# Designing a minibinder against a cyanobacterial thioredoxin

The target is thioredoxin from Cyanobacteriota: MSLTVDQITFNHEVLGASVPVLVNFWAPWCGVCRMVSPMLTDLQTQWQGQIKLVSINADENLKLANAYRLKNLPTVMLFDRGTLQCRFEDFQDRDDFRNAAENLQMALESLMLRQGCSA

The starting design is a 79-residue minibinder: MSEEELKLKEEILRQRMRSELRFIRSLVREGSPDALDEAESFLMGMRAALEEVKKDMPELYREIMRAFRETMREIRRAR

Backbone model:
Amino acid sequence: MSLTVDQITFNHEVLGASVPVLVNFWAPWCGVCRMVSPMLTDLQTQWQGQIKLVSINADENLKLANAYRLKNLPTVMLFDRGTLQCRFEDFQDRDDFRNAAENLQMALESLMLRQGCSA
Amino acid sequence: MSEEELKLKEEILRQRMRSELRFIRSLVREGSPDALDEAESFLMGMRAALEEVKKDMPELYREIMRAFRETMREIRRAR
């Protein structure tokens, strides 16, 4: 389940989160954006409680979209401890979705191993 | 909304709809029945959104509707 976030709540819900945050920028007219949800839900299920999913309507949050130089939709971003770790955008075909899912999984594994290794 | 703000919103929407169209055309190039059905579905959603901005953004409406009609013709030819 993803939390709807806007430019008023972004700093608290994304930058202030205690776990990594997957941010999904979408718009109601964007049919392709609906292809992102299964990918992110699978990651949330796999990482159960260790990541946070948020969604942001880019059409209703223009200042936030401009701040992150959002050029196309869908755009997926991974934040950890207030810092943008990676972003995936310009999905041109179905392979780009599979590649993004694989890269997100590897990025999350790397973030979690760094935390474990410091113990 | 100021005329400047409306033009900025229109340009942003133009770029994002162009990006959506690029993905839709990749589905048309795949050409499978499922890909063509998805492409048509995505086009219909875009058309619905364009009708909401037709009055305020007539140039965007005309541009994307032209691409919509061209892409729909390509879908019909691929079927």
């Amino acid at each position: 389940m993803s939390l709807t976030v806007d430019q008023i709540t972004f700093n608290h819900e994304v930058l202030g989160a205690s776990v990594p945050v997957l941010v999904n920028f979408w718009a109601p007219w964007c049919g392709v954006c609906r292809m992102v949800s299964p990918m992110l839900t699978d990651l949330q299920t796999q990482w159960q409680g260790q990541i946070k999913l948020v969604s942001i309507n880019a059409d209703e949050n223009l200042k936030l979209a401009n701040a992150y130089r959002l050029k196309n939709l869908p755009t997926v971003m991974l934040f950890d401890r207030g810092t943008l770790q990676c972003r995936f955008e310009d999905f041109q075909d179905r392979d780009d979705f599979r590649n993004a899912a694989e890269n997100l999984q590897m990025a999350l594994e790397s973030l979690m191993l760094r935390q474990g290794c410091s113990a | 909304m100021s005329e400047e703000e409306l033009k900025l919103k229109e340009e942003i929407l133009r770029q994002r709809m162009r990006s959506e169209l690029r993905f839709i055309r990749s589905l048309v190039r795949e050409g499978s029945p499922d890909a063509l059905d998805e492409a048509e579905s995505f086009l219909m959603g875009m058309r619905a959104a364009l009708e909401e901005v037709k009055k305020d953004m007539p140039e965007l409406y005309r541009e994307i509707m032209r691409a919509f009609r061209e892409t729909m013709r390509e879908i019909r030819r691929a079927r």

All structures and mutation effects described here come from computation, with none measured in the lab.

Variant 1. F23E and A49D put acidic residues on both of the binder's interface helices. F23, on helix 1, nestles among the target's V32, M35, F91, Q92, D93 and F97, while A49, on helix 2, rests against the target's W29. The pair is predicted to be severely damaging, and the starting design remains the parent sequence. No reliable bound arrangement emerges. Burying a charge in the largely greasy site around F23 is a plausible cause, though A49D may contribute.

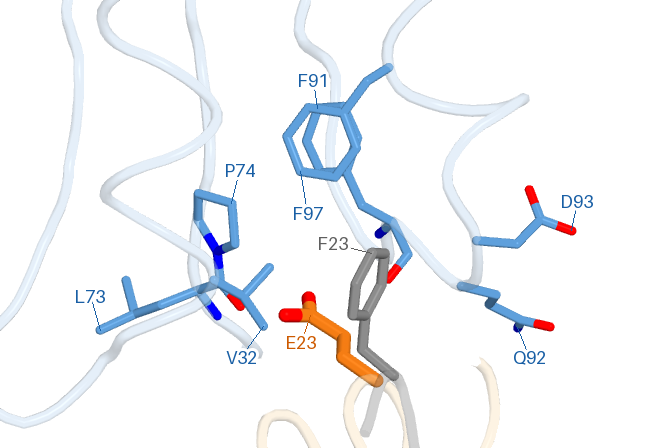
F23E overlaid on the earlier pose near target V32, F91 and F97, with the old side chain gray, the new one orange and target residues blue. Here and below, any dashes link polar atoms that lie close in one sampled model; the discussion ignores those that don't recur across predictions.

Variant 2. K9I and S26R both fall on helix 1, where K9 leans on the target's L62 and S26 hydrogen bonds to the backbone of target Q92. By the model, this variant is far less likely to bind, and it is dropped. Its placement on the target is uncertain. Arginine may be too long for a spot where serine reaches the backbone, but the two mutations cannot be judged separately.

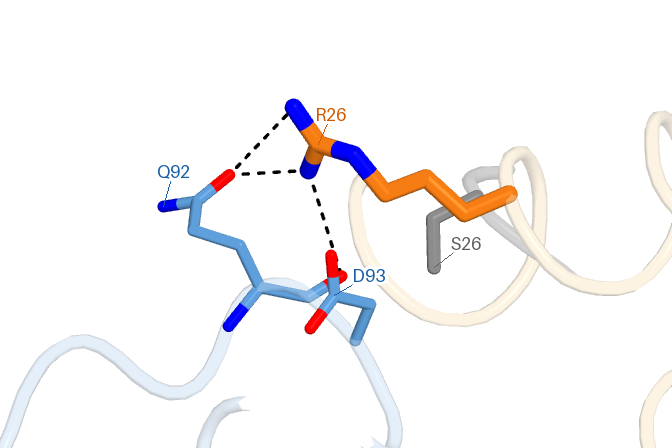
S26R beside target Q92 and D93.

Variant 3. M46I swaps a flexible helix 2 residue, which only grazes the target's W29, for a branched one. The mutation is computed to be unfavorable and is not kept. I46 makes no lasting contact with the target. So small a loss explains little, although isoleucine may also suit the helix or the binder's own packing less well.

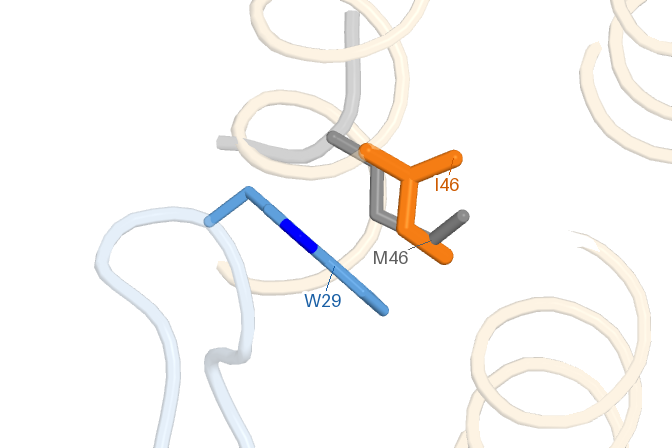
M46I near target W29.

Variant 4. K9H places a ring where the binder's lysine lies against target L62. It is predicted to be tolerated, with no real gain, so the parent sequence stays. H9 touches both D59 and L62, and the binder's R16 picks up a hydrogen bond to the backbone of target L70. Lysine is apparently not essential here, and extra contacts need not add up to a better design.

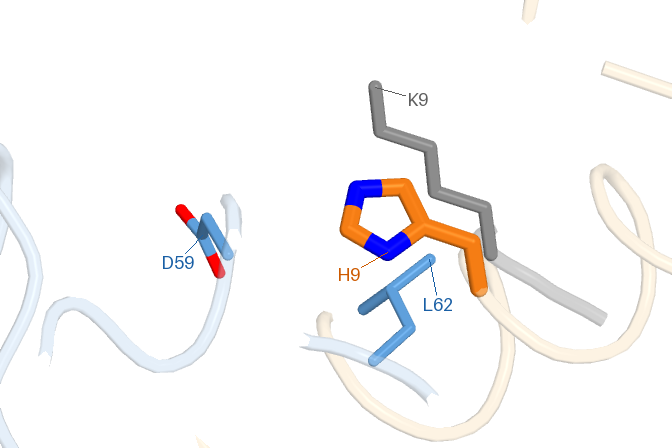
K9H with target D59 and L62.

Variant 5. L27D introduces a negative charge on helix 1, at a leucine that brushes the target's R94. The model finds this variant less likely to bind, and it is set aside. D27 does form a salt bridge with R94, but the binder's E30 loses its own. The hydrogen bonds from binder E20 and S26 to the backbone of V32 and Q92 also disappear. The new ion pair seems to cost more than it brings.

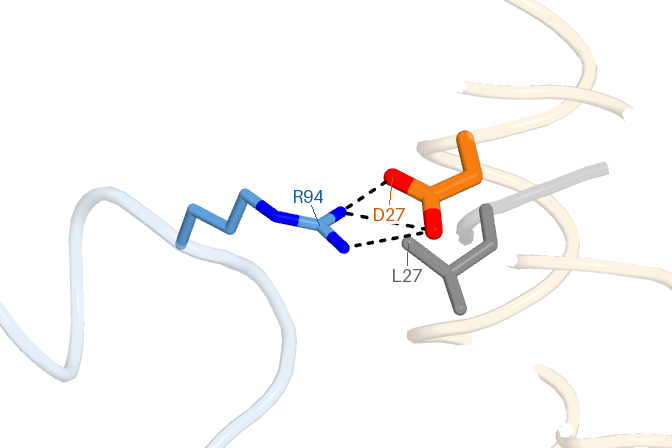
L27D next to target R94.

Variant 6. L8K changes a helix 1 leucine that has only fleeting contact with the target's N66. The computed effect is neutral, and the parent sequence is unchanged. K8 has no steady partner on the target, which suggests that this position lies outside the working interface.

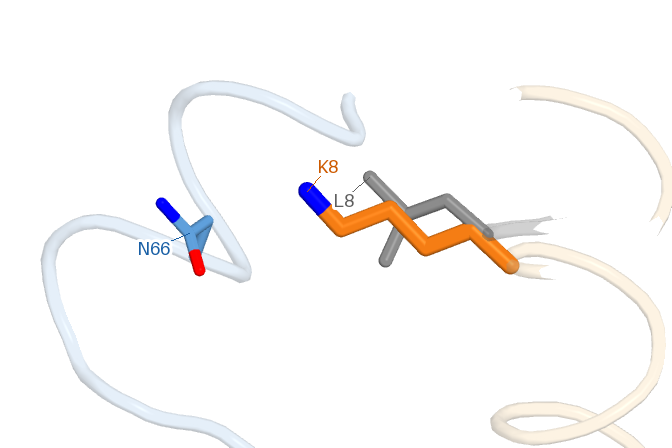
L8K near target N66.

Variant 7. L13P and E20Q alter two helix 1 residues that lie against the target's W29. E20 also contacts C30 and V32 and hydrogen bonds to the backbone of G31 and V32, in thioredoxin's active-site motif. Together the mutations are computed to be highly unfavorable, so both are discarded. The model cannot settle on a complex. Proline tends to break a helix, and neutral glutamine may hold backbone NH groups less well than glutamate does. Either could be responsible.

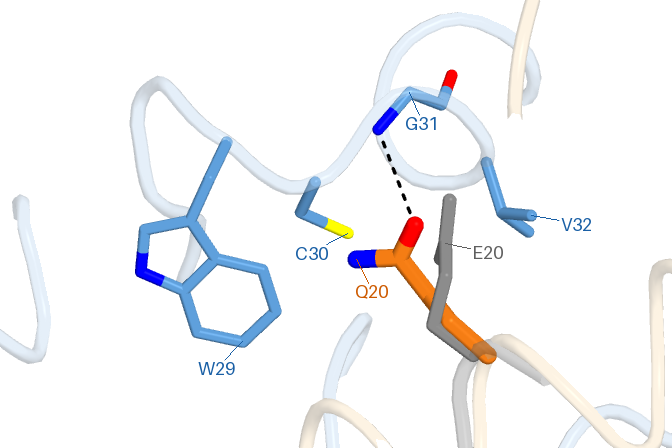
E20Q with target W29, C30, G31 and V32.

Variant 8. M17L replaces another helix 1 neighbor of target W29, and E20I puts a hydrocarbon side chain where the glutamate meets the G31 and V32 backbone. Binding becomes far less likely, by the model, and neither mutation is retained. Again there is no dependable bound structure. Isoleucine cannot make the glutamate's hydrogen bonds, so this result and the previous one both fit a need for E20, without isolating it.

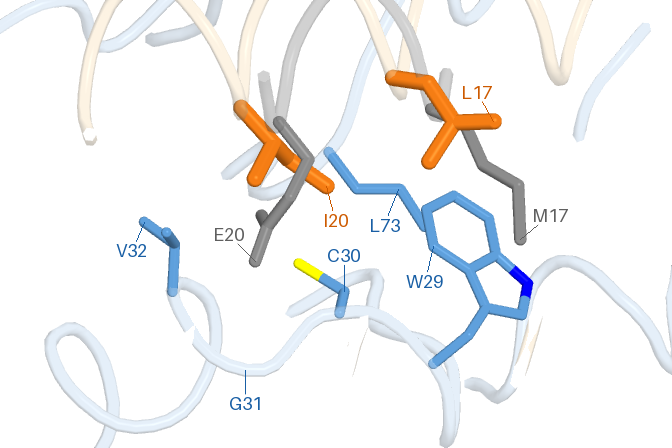
E20I and M17L around target W29, C30, G31, V32 and L73.

Variant 9. E38L and A49E are both on helix 2, where E38 forms a salt bridge with the target's R94 and A49 touches W29. The combination is predicted to be advantageous and becomes the parent sequence. L38 hardly reaches R94, but the binder's D34 takes over the salt bridge and L27 now lies against the arginine. E49 keeps the W29 contact. The gain could come from the rearrangement around R94, from a longer side chain beside W29, or from both.

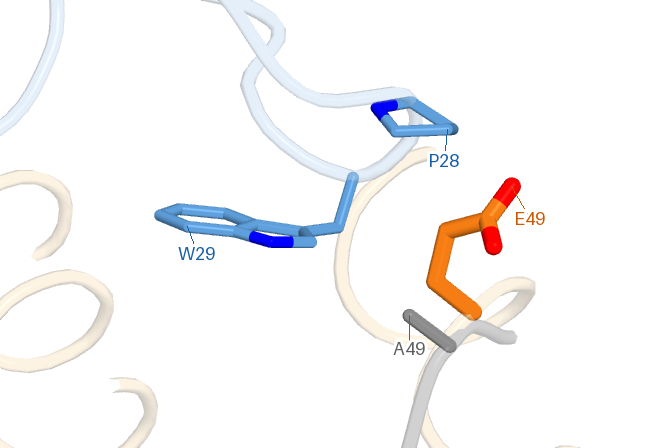
A49E beside target P28 and W29.

Variant 10. R22S shortens a helix 1 residue that, in this parent, lightly touches the target's Q92. F42N removes a helix 2 ring that covers target G31, V32 and M35. The predicted damage is large, and the variant is dropped. No convincing binding mode is found. A small, polar asparagine would leave that nonpolar patch poorly covered, which makes F42N the likelier cause, though R22S is not tested alone.

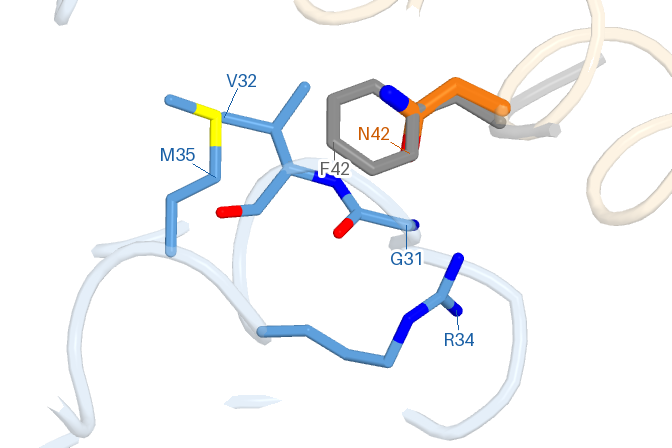
F42N facing target G31, V32, R34 and M35.

Variant 11. E49R reverses the charge of the binder residue that sits against target W29 from helix 2. This variant is much more likely to bind, by the model, and takes over as the parent sequence. R49 keeps the W29 contact and adds a salt bridge to the target's D59, while the binder's M46 now settles against W29 too. Because this is a single mutation, the credit belongs to it. Arginine probably works by laying its long side chain along the tryptophan and offering a positive tip to an aspartate that glutamate would repel.

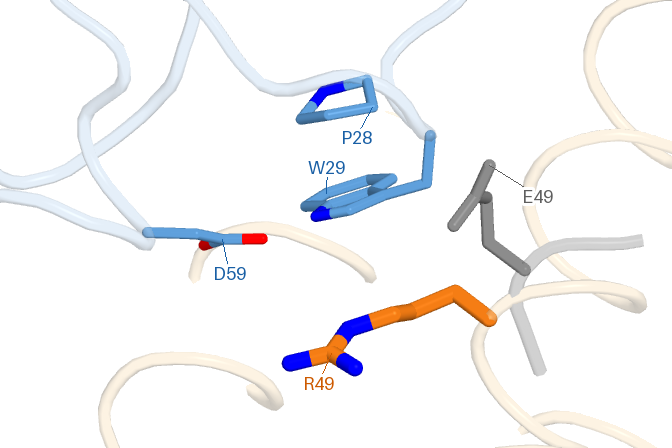
E49R with target P28, W29 and D59.

Variant 12. K9D puts an acid where the binder touches target L62, and F42H puts a more polar ring over G31, V32 and M35. The result is computed to be strongly unfavorable and is not carried forward. The binder shifts on the target: D9 has no stable contact, and H42 only skims G31, V32, R34 and M35. Binder R16 also leaves L73, and E20 loses its packing against W29 and C30. Histidine may be too polar for this patch, and aspartate may be unwelcome near the target's D59.

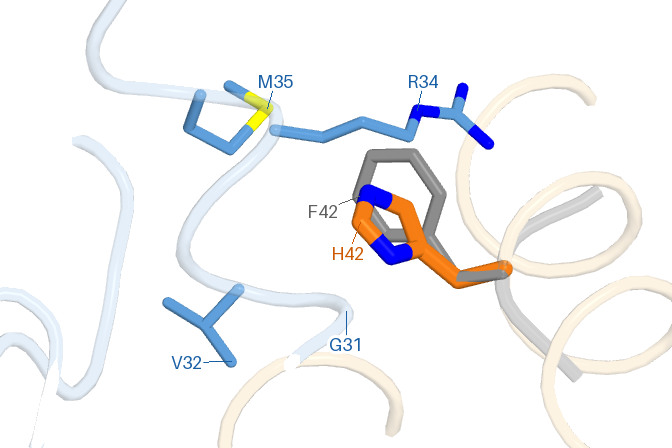
F42H near target G31, V32, R34 and M35, with the earlier binder overlaid on the new pose.

Variant 13. S41Y enlarges a helix 2 residue at the fringe of the target's R34, and R49L replaces the arginine that engages W29 and D59. The model makes binding much less likely, so the parent sequence stands. Y41 still only grazes R34. L49 touches W29 but cannot form the salt bridge, the binder's E52 ends up close to the like-charged D59, and binder M17 loses W29. Uncompensated negative charge is a reasonable explanation, although the tyrosine may share the blame.

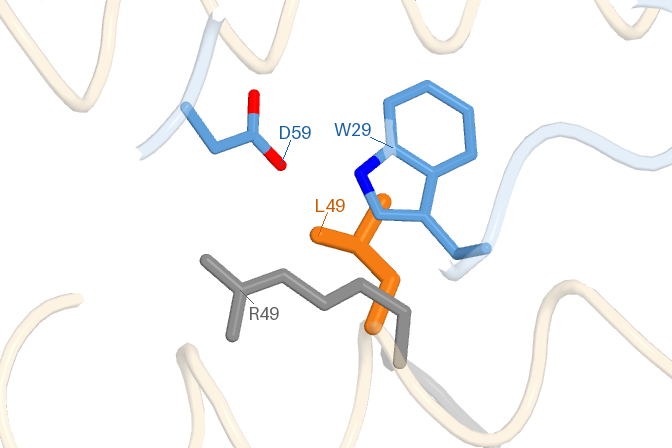
R49L with target W29 and D59.

Variant 14. F23Y adds a hydroxyl to the binder ring lodged among target V32, M35, F97 and the stretch from F91 to R94. F42Q replaces the ring over G31, V32 and M35 with an amide. This pair is predicted to be very damaging and is discarded. The model offers no trustworthy complex. Both mutations bring polar groups to nonpolar surfaces, but the result does not show whether tyrosine alone would fit.

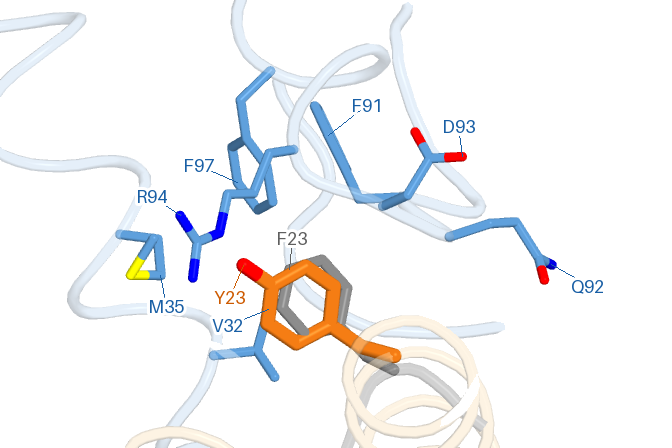
F23Y among target V32, M35, F91, Q92, D93, R94 and F97.

Variant 15. K9R keeps the positive charge beside the target's L62, while R49V shortens the binder residue that spans W29 and D59. The computed effect is sharply unfavorable, and both mutations are left behind. R9 makes only a glancing contact with L62. V49 still touches W29, but the salt bridge is gone and binder M46 no longer packs against the tryptophan. As with leucine, a nonpolar contact at position 49 seems a poor substitute for arginine, though K9R may also matter.

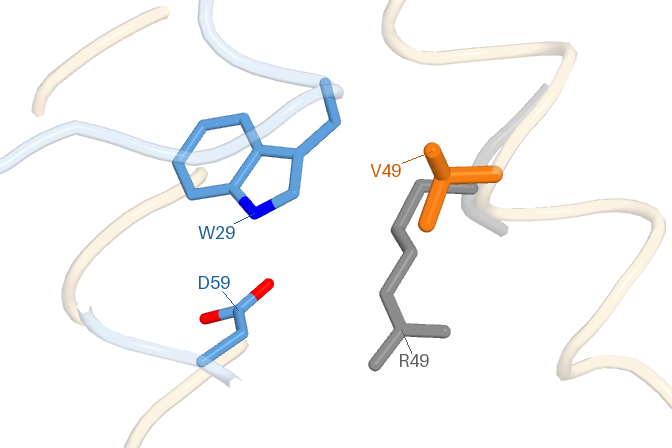
R49V near target W29 and D59.

Variant 16. F23N puts a small amide in the site lined by target V32, M35, F91 and F97. S26T adds a methyl group to the binder residue that hydrogen bonds to the Q92 backbone and touches D93. By the model, the variant is far less likely to bind, and the parent sequence is retained. Its position on the target cannot be assigned with confidence. Losing the phenyl ring is the more drastic change and the likelier cause, but threonine could also crowd the loop.

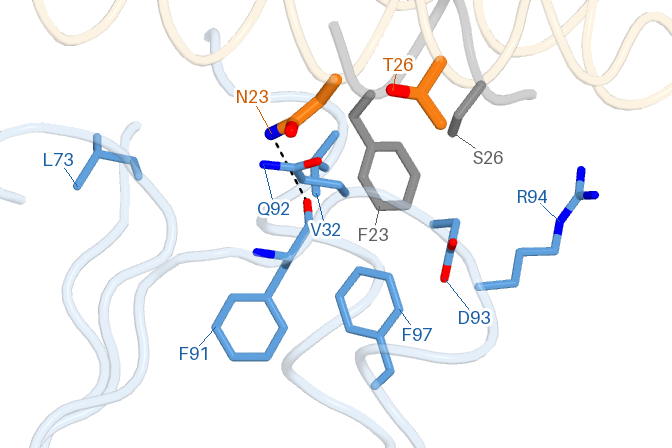
F23N and S26T with target V32, L73, F91, Q92, D93, R94 and F97.

Variant 17. I12H and R16M sit one turn apart on helix 1. I12 has no consistent target contact, whereas R16 lies against W29, N72 and L73 and forms a salt bridge with D59. The pair is computed to be favorable and is carried forward. H12 contacts the target's A58, D59 and L62 and hydrogen bonds to D59. M16 keeps the arginine's packing partners and adds L70 and K71, and binder Q15 also reaches K71. These gains appear to outweigh the loss of R16's salt bridge, E20's hydrogen bond to V32 and R22's salt bridge to target D90. Histidine may take over as a partner for D59 while methionine fits the loop, but their contributions are not separated.

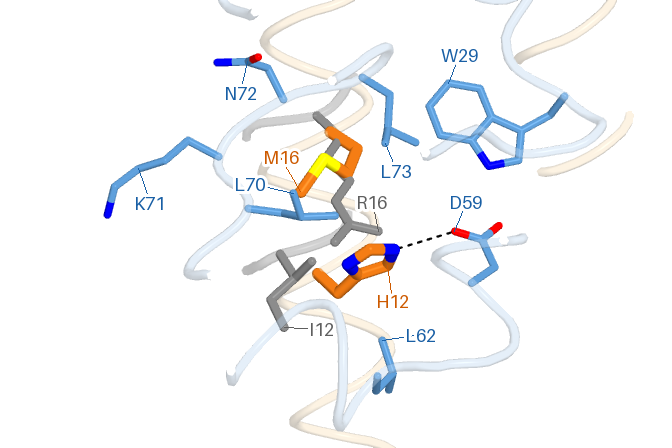
R16M and I12H with target W29, D59, L62, L70, K71, N72 and L73.

Variant 17 is the best design overall. It differs from the start by I12H, R16M, E38L and A49R, has a confidently modelled interface and is predicted to be far more likely to bind.

The final sequence is: MSEEELKLKEEHLRQMMRSELRFIRSLVREGSPDALDLAESFLMGMRARLEEVKKDMPELYREIMRAFRETMREIRRAR

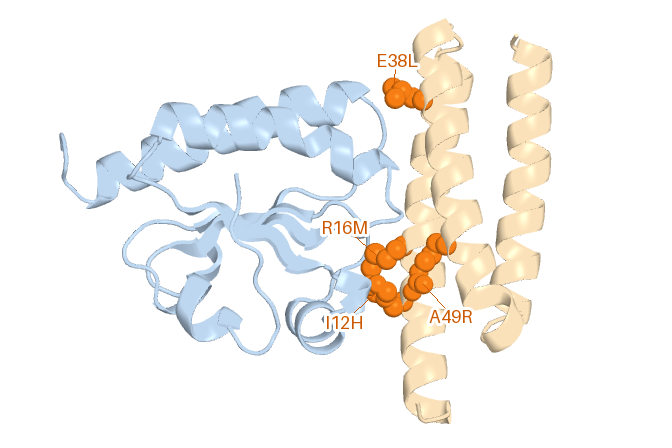
The final complex, with the target pale blue, the binder pale orange and side chains that differ from the start as orange spheres.

The predictions favor a binder that surrounds the target's W29 with long side chains, here L13, M16, M17, M46 and R49. They also favor phenylalanine at binder position 23, against V32, M35, F91 and F97, and at position 42, over G31, V32 and M35. E20 and the small S26 supply hydrogen bonds to the target's backbone. The evidence for F23, F42, E20 and S26 comes entirely from paired mutations.

Near the target's D59, the model prefers a positive or hydrogen-bonding partner. Arginine at position 49 has the clearest support, although its salt bridge is not seen in the final complex, where H12 bonds to D59. The target's R94 is served by the binder's acidic E30 and D34, with a nonpolar L27 alongside.

The changes to avoid, by these predictions, are polar replacements for either phenylalanine, loss of the glutamate at 20, an aspartate at 27, isoleucine at 46, a purely nonpolar residue in place of R49 and proline within helix 1. There appears to be more freedom at the edge of the interface, where lysine at 8 and histidine at 9 are each tolerated.